Researcher: How does an antibody hold a surface where acidic side chains sit beside exposed hydrophobic ones? The target is a helix-turn-helix domain-containing protein from Desulfovibrio.

Target: MEIAFPEAYARILEATGCDGQADLAQELGIPQALISDSRRRGEIRAEILLALLEQFAFAPHWICTGEGQRHFNALDQLQKINGYLKEKLENARSRFVSTQAHEGGSNE

Starting Fv: VH: QVQLVQSGAEVKKPGSSVKVSCKASGYTPFIPIINWVRQAPGQGLEWIGQIDLLFGRTNYNAKFQGRVTITVDKSTTTAYMELSSLRSEDTAVYFCAGRSPGLRSQSMDYWGQGTTVTVSS VL: DIQMTQSPSSLSASVGDRVTITCKASQDISKYLAWYQQKPGKAPKFLIYYASKLYWGVPDRFSGSGSGTDFTLTISSLQPEDFATYFCQQTYNYPWTFGQGTKLEIK

Modelled complex:
């Protein structure tokens, strides 16, 4: 699988709302050097992916590719949200992966 | 409206333990981090600790280390906070508070209704 | 632990007033500060994160500013529903700590 690292890094910053590398490191609770190393190598370190998953519930596949579900285990949660929205019609905000999100319908 | 639902009020004697539950309702979105925060009568807010729901990793305020245990049941998406060796100064409202997916800064945007724990002899 | 000191501890104001509440950190916390509103008998409500970013659904009469050690919450035109206690919280280092609160009362 070929990862478009600049797109993935931009996706990380946009999804987290972080202003840059130092801010991202603080938010993830990881050394800034891990992010610097990933950028230099053009590879997303596993430690970064695990921190994003733990802290934000972002799916590693979505981070790396922009495809699939944005949030880990989001399908089960989307089904619960869809049931709620079917009953209530809307209200929840859902920000879902751009390509194949099964989001709860409402936004965030 | 997203809500976390907590177990009911408790009256406890000094030296005993209390275990408070915090469950996301079936309509609540996935919340990756649950925090526990308490508020003594007429007092401010005090962070007790947190747990991530995927890995069960905890961080505790050192003030409570050794007396607090935070756990999660992934099958029910329920977090628990147990505080042991209770003292009268542990009398407080105990809140669980979660962070929405994608929200930064260790922010707590979903809060339970609170569980009153009264410690008296 | 990082101590957060709010001032004033209480404040009286009228509907329509501009109100300013300050929060001072015992060390540099960059912009890693949040603000919460709490009414009696209720859980806190999230207002602002990263010092100045408005949480979704919060009225734009609320604003936050500051960096480093000194932070300000401003309500540009008080509404009746704004009378509450306000707390700041640092999110820079464990343990997360809160200010002691500022009670905003109707004059």
């Amino acid at each position: 699988m070929e990862i478009a690292f600049p797109e993935a890094y931009a996706r990380i910053l946009e999804a987290t709302g972080c202003d840059g590398q130092a801010d991202l490191a603080q938010e993830l609770g990881i050394p800034q050097a891990l992010i610097s190393d990933s950028r230099r190598r053009g590879e997303i370190r596993a430690e970064i992916l695990l921190a994003l998953l733990e802290q934000f519930a972002f799916a590693p596949h979505w981070i790396c590719t922009g495809e699939g579900q944005r949030h880990f285990n989001a399908l089960d949660q989307l089904q619960k949200i869809n049931g709620y929205l079917k009953e209530k019609l809307e209200n929840a905000r859902s920000r879902f992966v751009s390509t194949q999100a099964h989001e709860g319908g409402s936004n965030e | 409206q997203v809500q976390l639902v907590q177990s009911g009020a408790e009256v406890k004697k000094p030296g005993s333990s209390v275990k408070v539950s915090c469950k996301a309702s079936g309509y609540t979105p996935f919340i990756p981090i649950i925090n526990w925060v308490r508020q003594a009568p007429g007092q401010g807010l005090e962070w007790i600790g947190q747990i991530d729901l995927l890995f069960g990793r905890t961080n505790y305020n050192a003030k409570f280390q050794g007396r607090v245990t935070i756990t999660v049941d992934k099958s029910t998406t329920t977090a628990y906070m147990e505080l042991s060796s209770l003292r009268s100064e542990d009398t407080a409202v105990y809140f669980c508070a979660g962070r929405s997916p994608g929200l930064r800064s260790q922010s707590m945007d979903y809060w339970g209704q609170g569980t009153t724990v009264t410690v008296s002899s | 632990d990082i101590q957060m000191t709010q001032s004033p501890s209480s404040l009286s104001a009228s509907v329509g007033d501009r109100v300013t509440i300050t929060c001072k950190a015992s060390q540099d916390i960059s912009k890693y500060l949040a603000w919460y509103q709490q009414k009696p008998g209720k859980a806190p409500k999230f207002l602002i994160y990263y010092a100045s970013k408005l949480y979704w659904g919060v009225p734009d009469r609320f604003s936050g500013s500051g960096s480093g050690t000194d932070f300000t919450l401003t309500i540009s035109s008080l509404q009746p529903e704004d009378f509450a206690t306000y707390f700041c919280q640092q999110t820079y280092n464990y343990p997360w700590t809160f200010g002691q609160g500022t009670k905003l009362e109707i004059k």

Modeller: It has to accommodate the target's D23, E27 and E54 as well as L53, F56 and A57. Numbering runs sequentially along each chain. All structures and outcomes here are computed, and none has been checked by experiment. Each step is compared with the baseline, the best design so far.

Researcher: What does heavy-chain P101R do in CDR-H3?

Modeller: It is predicted to be very harmful. Proline rests against the target's H71, whereas the arginine variant cannot be placed reliably. The ring may both fit this spot and brace the loop.

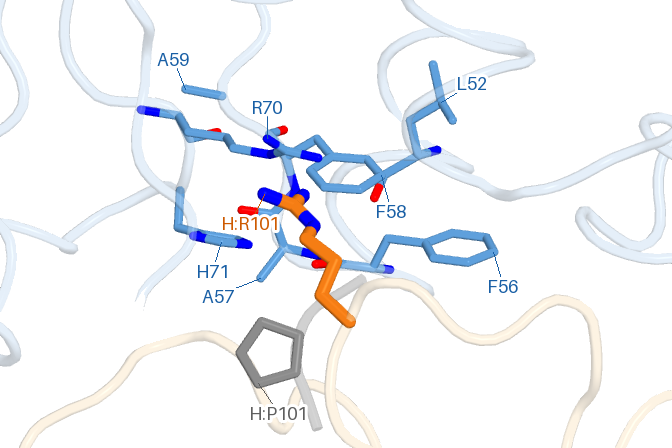
Heavy-chain P101R near target F56 and H71, with the old side chain gray, the new orange and target residues blue. These views use one predicted model apiece and draw its polar contacts as dashes; the description keeps to bonds found in a majority of the models.

Researcher: And next door, heavy-chain G102R?

Modeller: It underperforms badly in silico. Glycine makes a backbone-to-backbone hydrogen bond with the target's F56. Arginine leaves the binding geometry uncertain, perhaps because it is too long here.

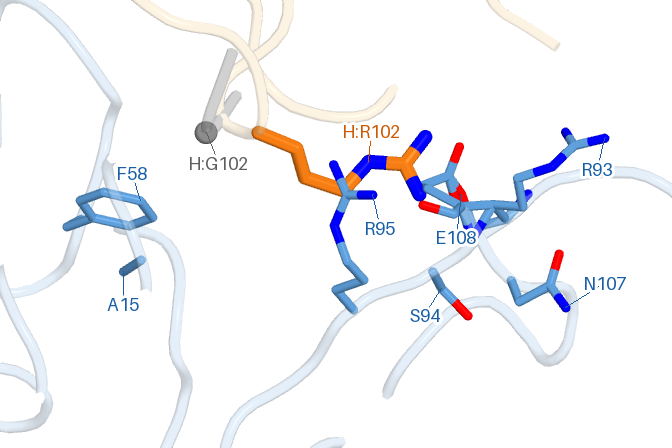
Heavy-chain G102R near target A15 and F58.

Researcher: What about heavy-chain F30Y, R99K and P101R together?

Modeller: The set is predicted to be very harmful. In the baseline, F30 contacts the target's A57 and R99 hydrogen-bonds to its Q55, but no dependable arrangement emerges for the variant. P101R is damaging alone, so the other edits cannot be judged.

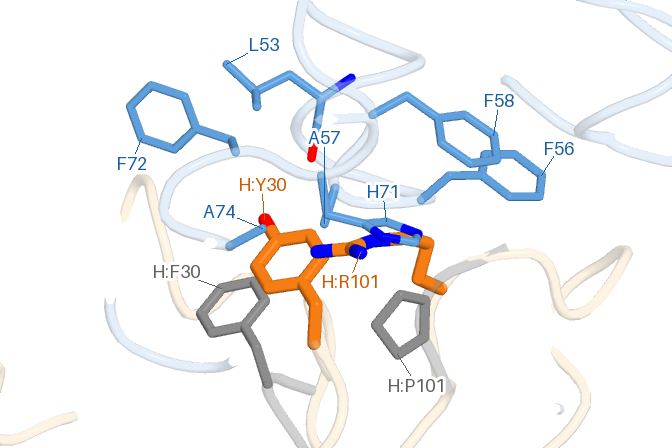
Heavy-chain P101R and F30Y near target A57 and H71.

Researcher: Heavy-chain I33T and G102H, with light-chain Y92Q?

Modeller: These underperform in silico. T33 loses a faint touch on the target's E54 and Q55, and H102 exchanges the F56 bond for packing against H71. Q92 keeps the backbone bond to target Q26 but not tyrosine's packing. Any of these losses could matter.

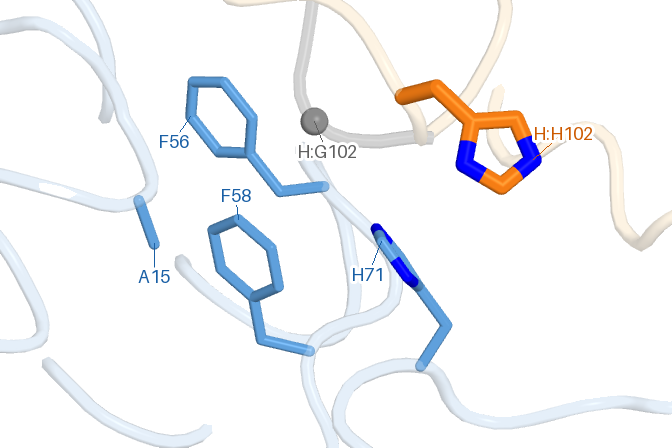
Heavy-chain G102H near target F56 and H71.

Researcher: Heavy-chain F30H, in CDR-H1?

Modeller: That is predicted to be harmful. Phenylalanine lies against the target's A57, while the histidine variant has no trustworthy placement. A smaller, more polar ring probably suits that methyl group less well.

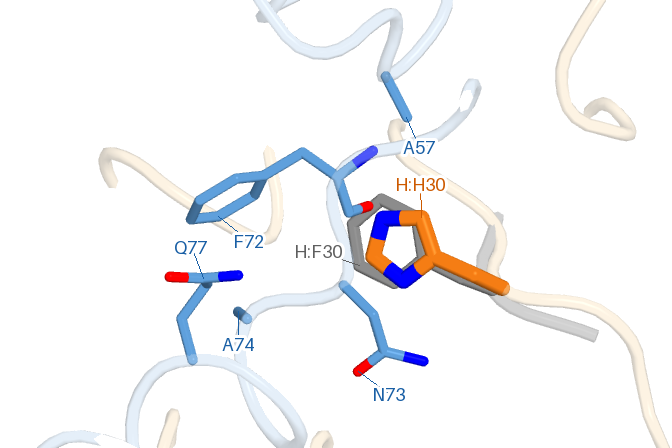
Heavy-chain F30H near target A57 and N73.

Researcher: How about heavy-chain P29Y?

Modeller: It is predicted to be harmless, with no clear gain, so the baseline stays. Proline has no lasting contact, and tyrosine reaches the target's N73. That extra packing apparently adds little.

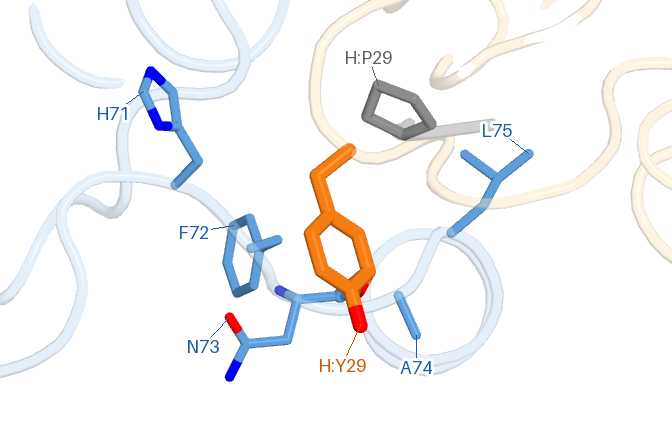
Heavy-chain P29Y near target N73.

Researcher: Heavy-chain I33T and R104L, plus light-chain Y32I?

Modeller: In silico, the combination underperforms severely. It removes R104's salt bridges to the target's D23 and E27, Y32's hydrogen bond to D23, and I33's slight contact. The new geometry is unresolved, but hydrophobic replacements plausibly leave those acids without partners.

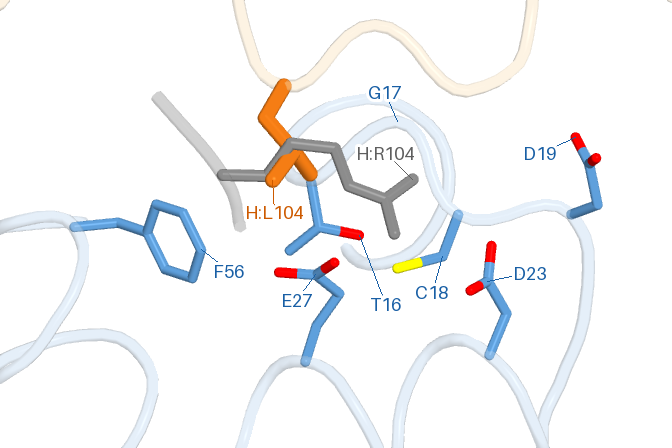
Heavy-chain R104L near target D23 and E27.

Researcher: Heavy-chain I33G and G102S with light-chain Y32R?

Modeller: The prediction is again very harmful. Arginine might seem suited to the target's D23, but it replaces a ring that also leans on Q26, while G102 and I33 change too. With no reliable complex, the cause stays open.

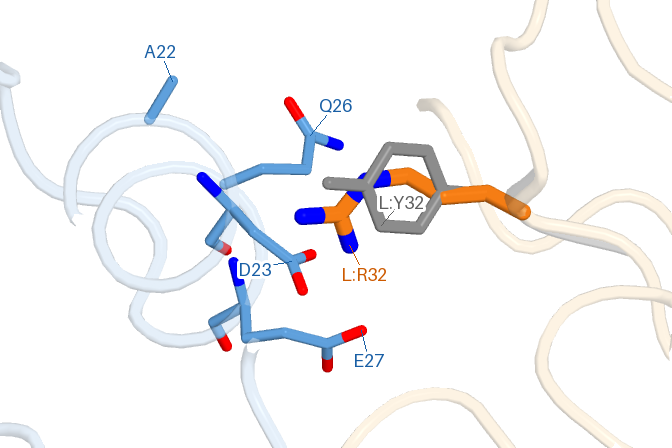
Light-chain Y32R near target D23 and Q26.

Researcher: What happens with heavy-chain R104M alone?

Modeller: It underperforms in silico. Methionine lies along the target's T16, G17, C18, D23 and E27 and makes a backbone bond to T16, but arginine's salt bridges vanish. Hydrogen bonds from heavy-chain S105 to E27 and light-chain Y50 to D19 also go. Packing seems a poor substitute for charge here.

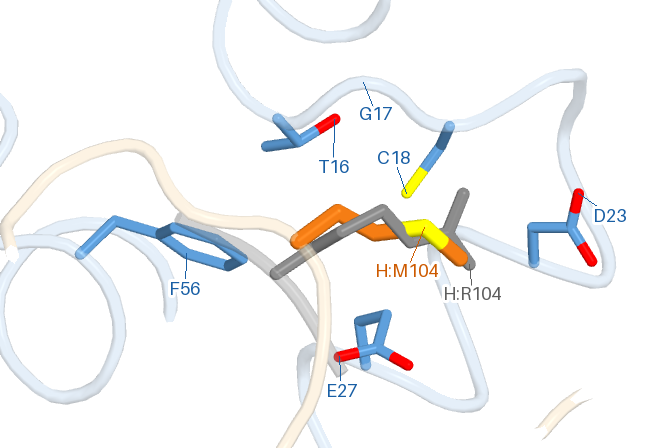
Heavy-chain R104M near target T16, D23 and E27.

Researcher: Heavy-chain L54N, R57L and G102T?

Modeller: Together they are predicted to be very harmful. In the baseline, L54 meets the target's L53, R57 pairs with E54, and G102 bonds to F56. The variant cannot be positioned with confidence, and no single edit can be blamed.

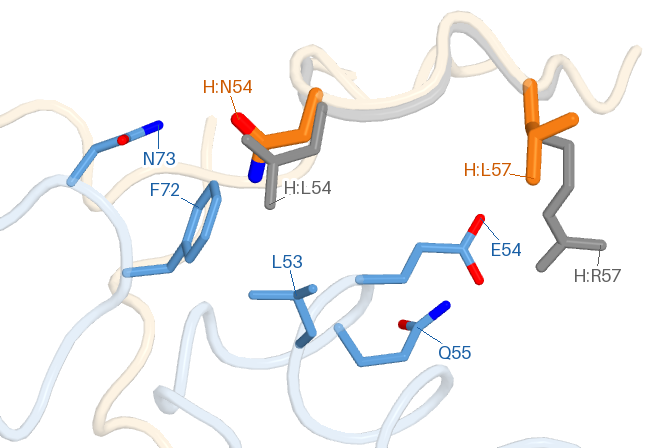
Heavy-chain R57L and L54N near target L53 and E54.

Researcher: Heavy-chain F55D, in CDR-H2?

Modeller: It underperforms by a wide margin in silico. Phenylalanine covers the target's E54, and aspartate would put a like charge there. Repulsion and lost packing are likely reasons, though the new arrangement is uncertain.

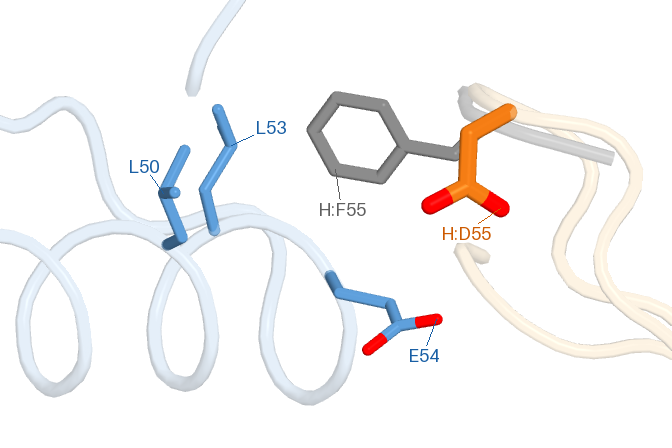
Heavy-chain F55D near target L50, L53 and E54.

Researcher: Heavy-chain Q106H?

Modeller: This is predicted to be helpful and becomes the baseline. Glutamine only grazes the target's E27 and Q55, whereas histidine hydrogen-bonds to the E27 backbone. As the antibody shifts, heavy-chain R99 trades its Q55 hydrogen bonds for an E27 salt bridge, and S105 loses a bond to E27. Heavy-chain F30 and framework K74 reach target N73 and L75, respectively. The benefit may come from this whole reseating.

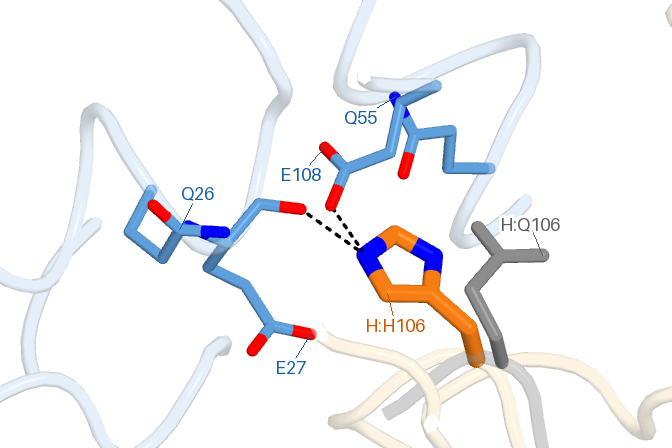
Heavy-chain Q106H near target E27 and Q55.

Researcher: Heavy-chain I33A, on that baseline?

Modeller: It underperforms in silico. Isoleucine merely brushes the target's E54, and alanine makes no steady contact. However, the complex shifts, with heavy-chain F30 leaving target N73 and L75, and F55 leaving R93. Isoleucine may support its neighbours.

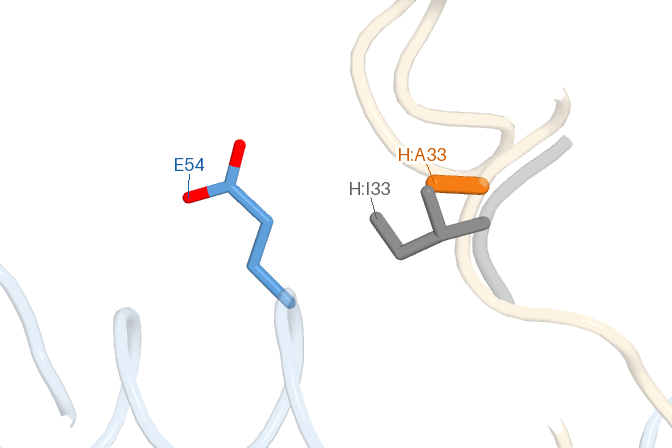
Heavy-chain I33A near target E54.

Researcher: Heavy-chain D52K and R99K with light-chain S30N?

Modeller: They outperform the baseline in silico, and all are carried forward. K52 still packs against the target's E54 without aspartate's like charge, though a salt bridge to R93 is lost. K99 gives up the E27 salt bridge and bonds to the Q55 backbone. Light-chain position 30 makes no steady contact either way. Relieved repulsion is plausible, but no edit is isolated.

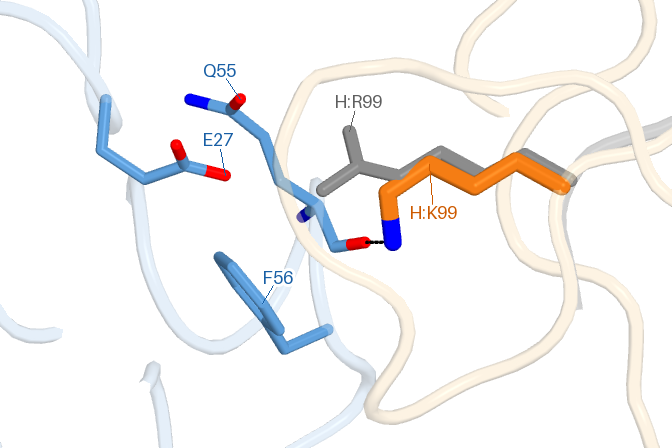
Heavy-chain R99K near target E27 and Q55.

Researcher: Heavy-chain L54K?

Modeller: It is predicted to be very harmful. Leucine contacts the target's L53 and L75, while lysine keeps L53 and swaps L75 for F72, probably bringing charge into a hydrophobic patch. The shift also costs light-chain Y32 its bonds to target E27, although it gains one to D23.

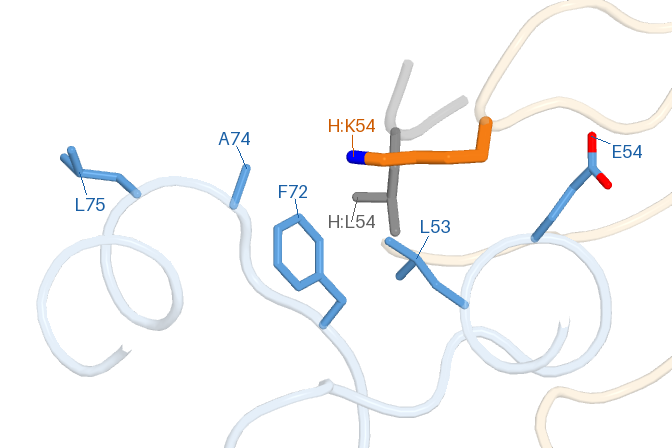
Heavy-chain L54K near target L53, F72 and L75.

Researcher: Heavy-chain G102D?

Modeller: The edit is predicted to be harmless, but without clear benefit it is not kept. Glycine now only skims the target. Aspartate forms a salt bridge with target R70 and a hydrogen bond to H71, while heavy-chain H106 loses its E27 bond and R104 some packing. Gains and losses seem to cancel.

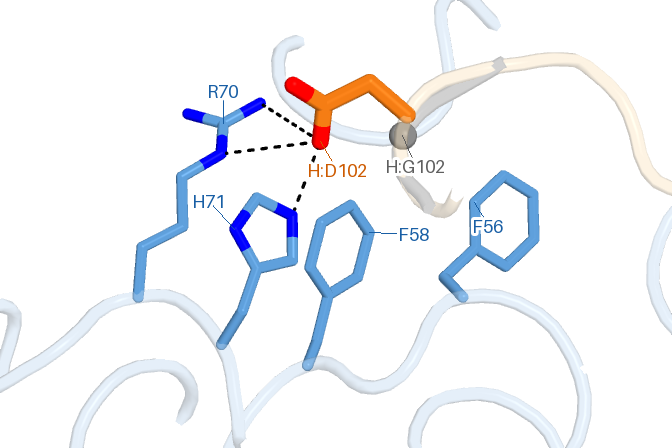
Heavy-chain G102D near target R70 and H71.

Researcher: Heavy-chain P32T?

Modeller: In silico it performs about level, so proline stays. Both residues pack against the target's Q55, and threonine adds a bond to its backbone. Heavy-chain F30 slips off target A74, possibly offsetting that.

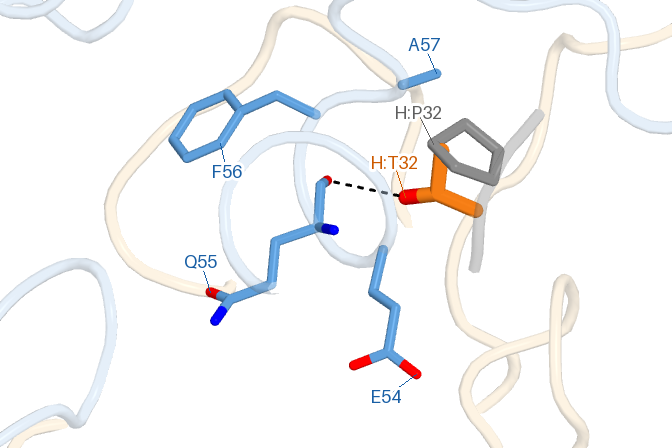
Heavy-chain P32T near target Q55.

Researcher: And heavy-chain R104L by itself?

Modeller: It underperforms heavily in silico. Leucine touches only the target's T16 and G17, giving up the G17 backbone bond and the salt bridges to D23 and E27. Light-chain K31 pairs with target D19 and D23, apparently without compensating. As with methionine, the missing charge is a likely cause.

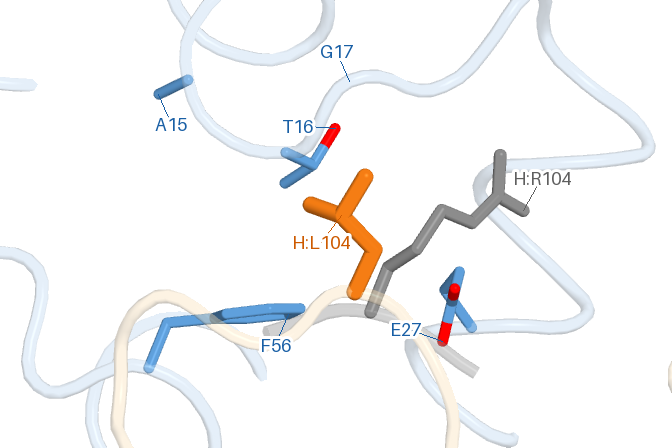
Heavy-chain R104L near target T16, G17 and E27.

Researcher: Which design comes out best?

Modeller: The one carrying heavy-chain D52K, R99K and Q106H with light-chain S30N. It far outperforms the start in silico, and its modelled interface is confident.

Final Fv: VH: QVQLVQSGAEVKKPGSSVKVSCKASGYTPFIPIINWVRQAPGQGLEWIGQIKLLFGRTNYNAKFQGRVTITVDKSTTTAYMELSSLRSEDTAVYFCAGKSPGLRSHSMDYWGQGTTVTVSS VL: DIQMTQSPSSLSASVGDRVTITCKASQDINKYLAWYQQKPGKAPKFLIYYASKLYWGVPDRFSGSGSGTDFTLTISSLQPEDFATYFCQQTYNYPWTFGQGTKLEIK

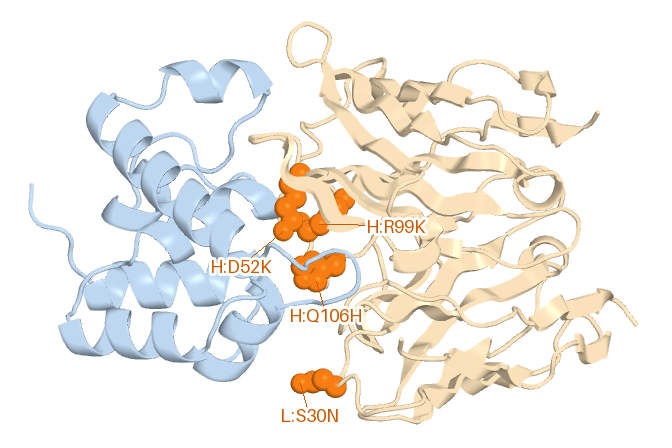
The final complex, with the target pale blue, the binder pale orange and changed side chains as orange spheres.

Researcher: So what does this target want from a binder?

Modeller: The predictions favor arginine at heavy-chain 104, facing the target's D23 and E27, and histidine at 106, bonding to the E27 backbone. Light-chain Y32, Y50 and Y92 add hydrogen bonds around target D23, Q26 and E27, though none is tested alone.

They also favor hydrophobic heavy-chain side chains: F30 against target A57 and L75, L54 against L53 and L75, F55 across L50, L53, E54 and L78, and I33 as likely support. Heavy-chain R57 and K52 place positive charge near target E54, and K99 bonds to Q55, with the lysines supported only as part of a set.

The edits to avoid, by these predictions, are charges at heavy-chain 54 or 55, histidine at 30, alanine at 33, arginine at 101 or 102, and hydrophobic replacements at 104. A new contact alone is not enough, since it can cost others as the antibody shifts.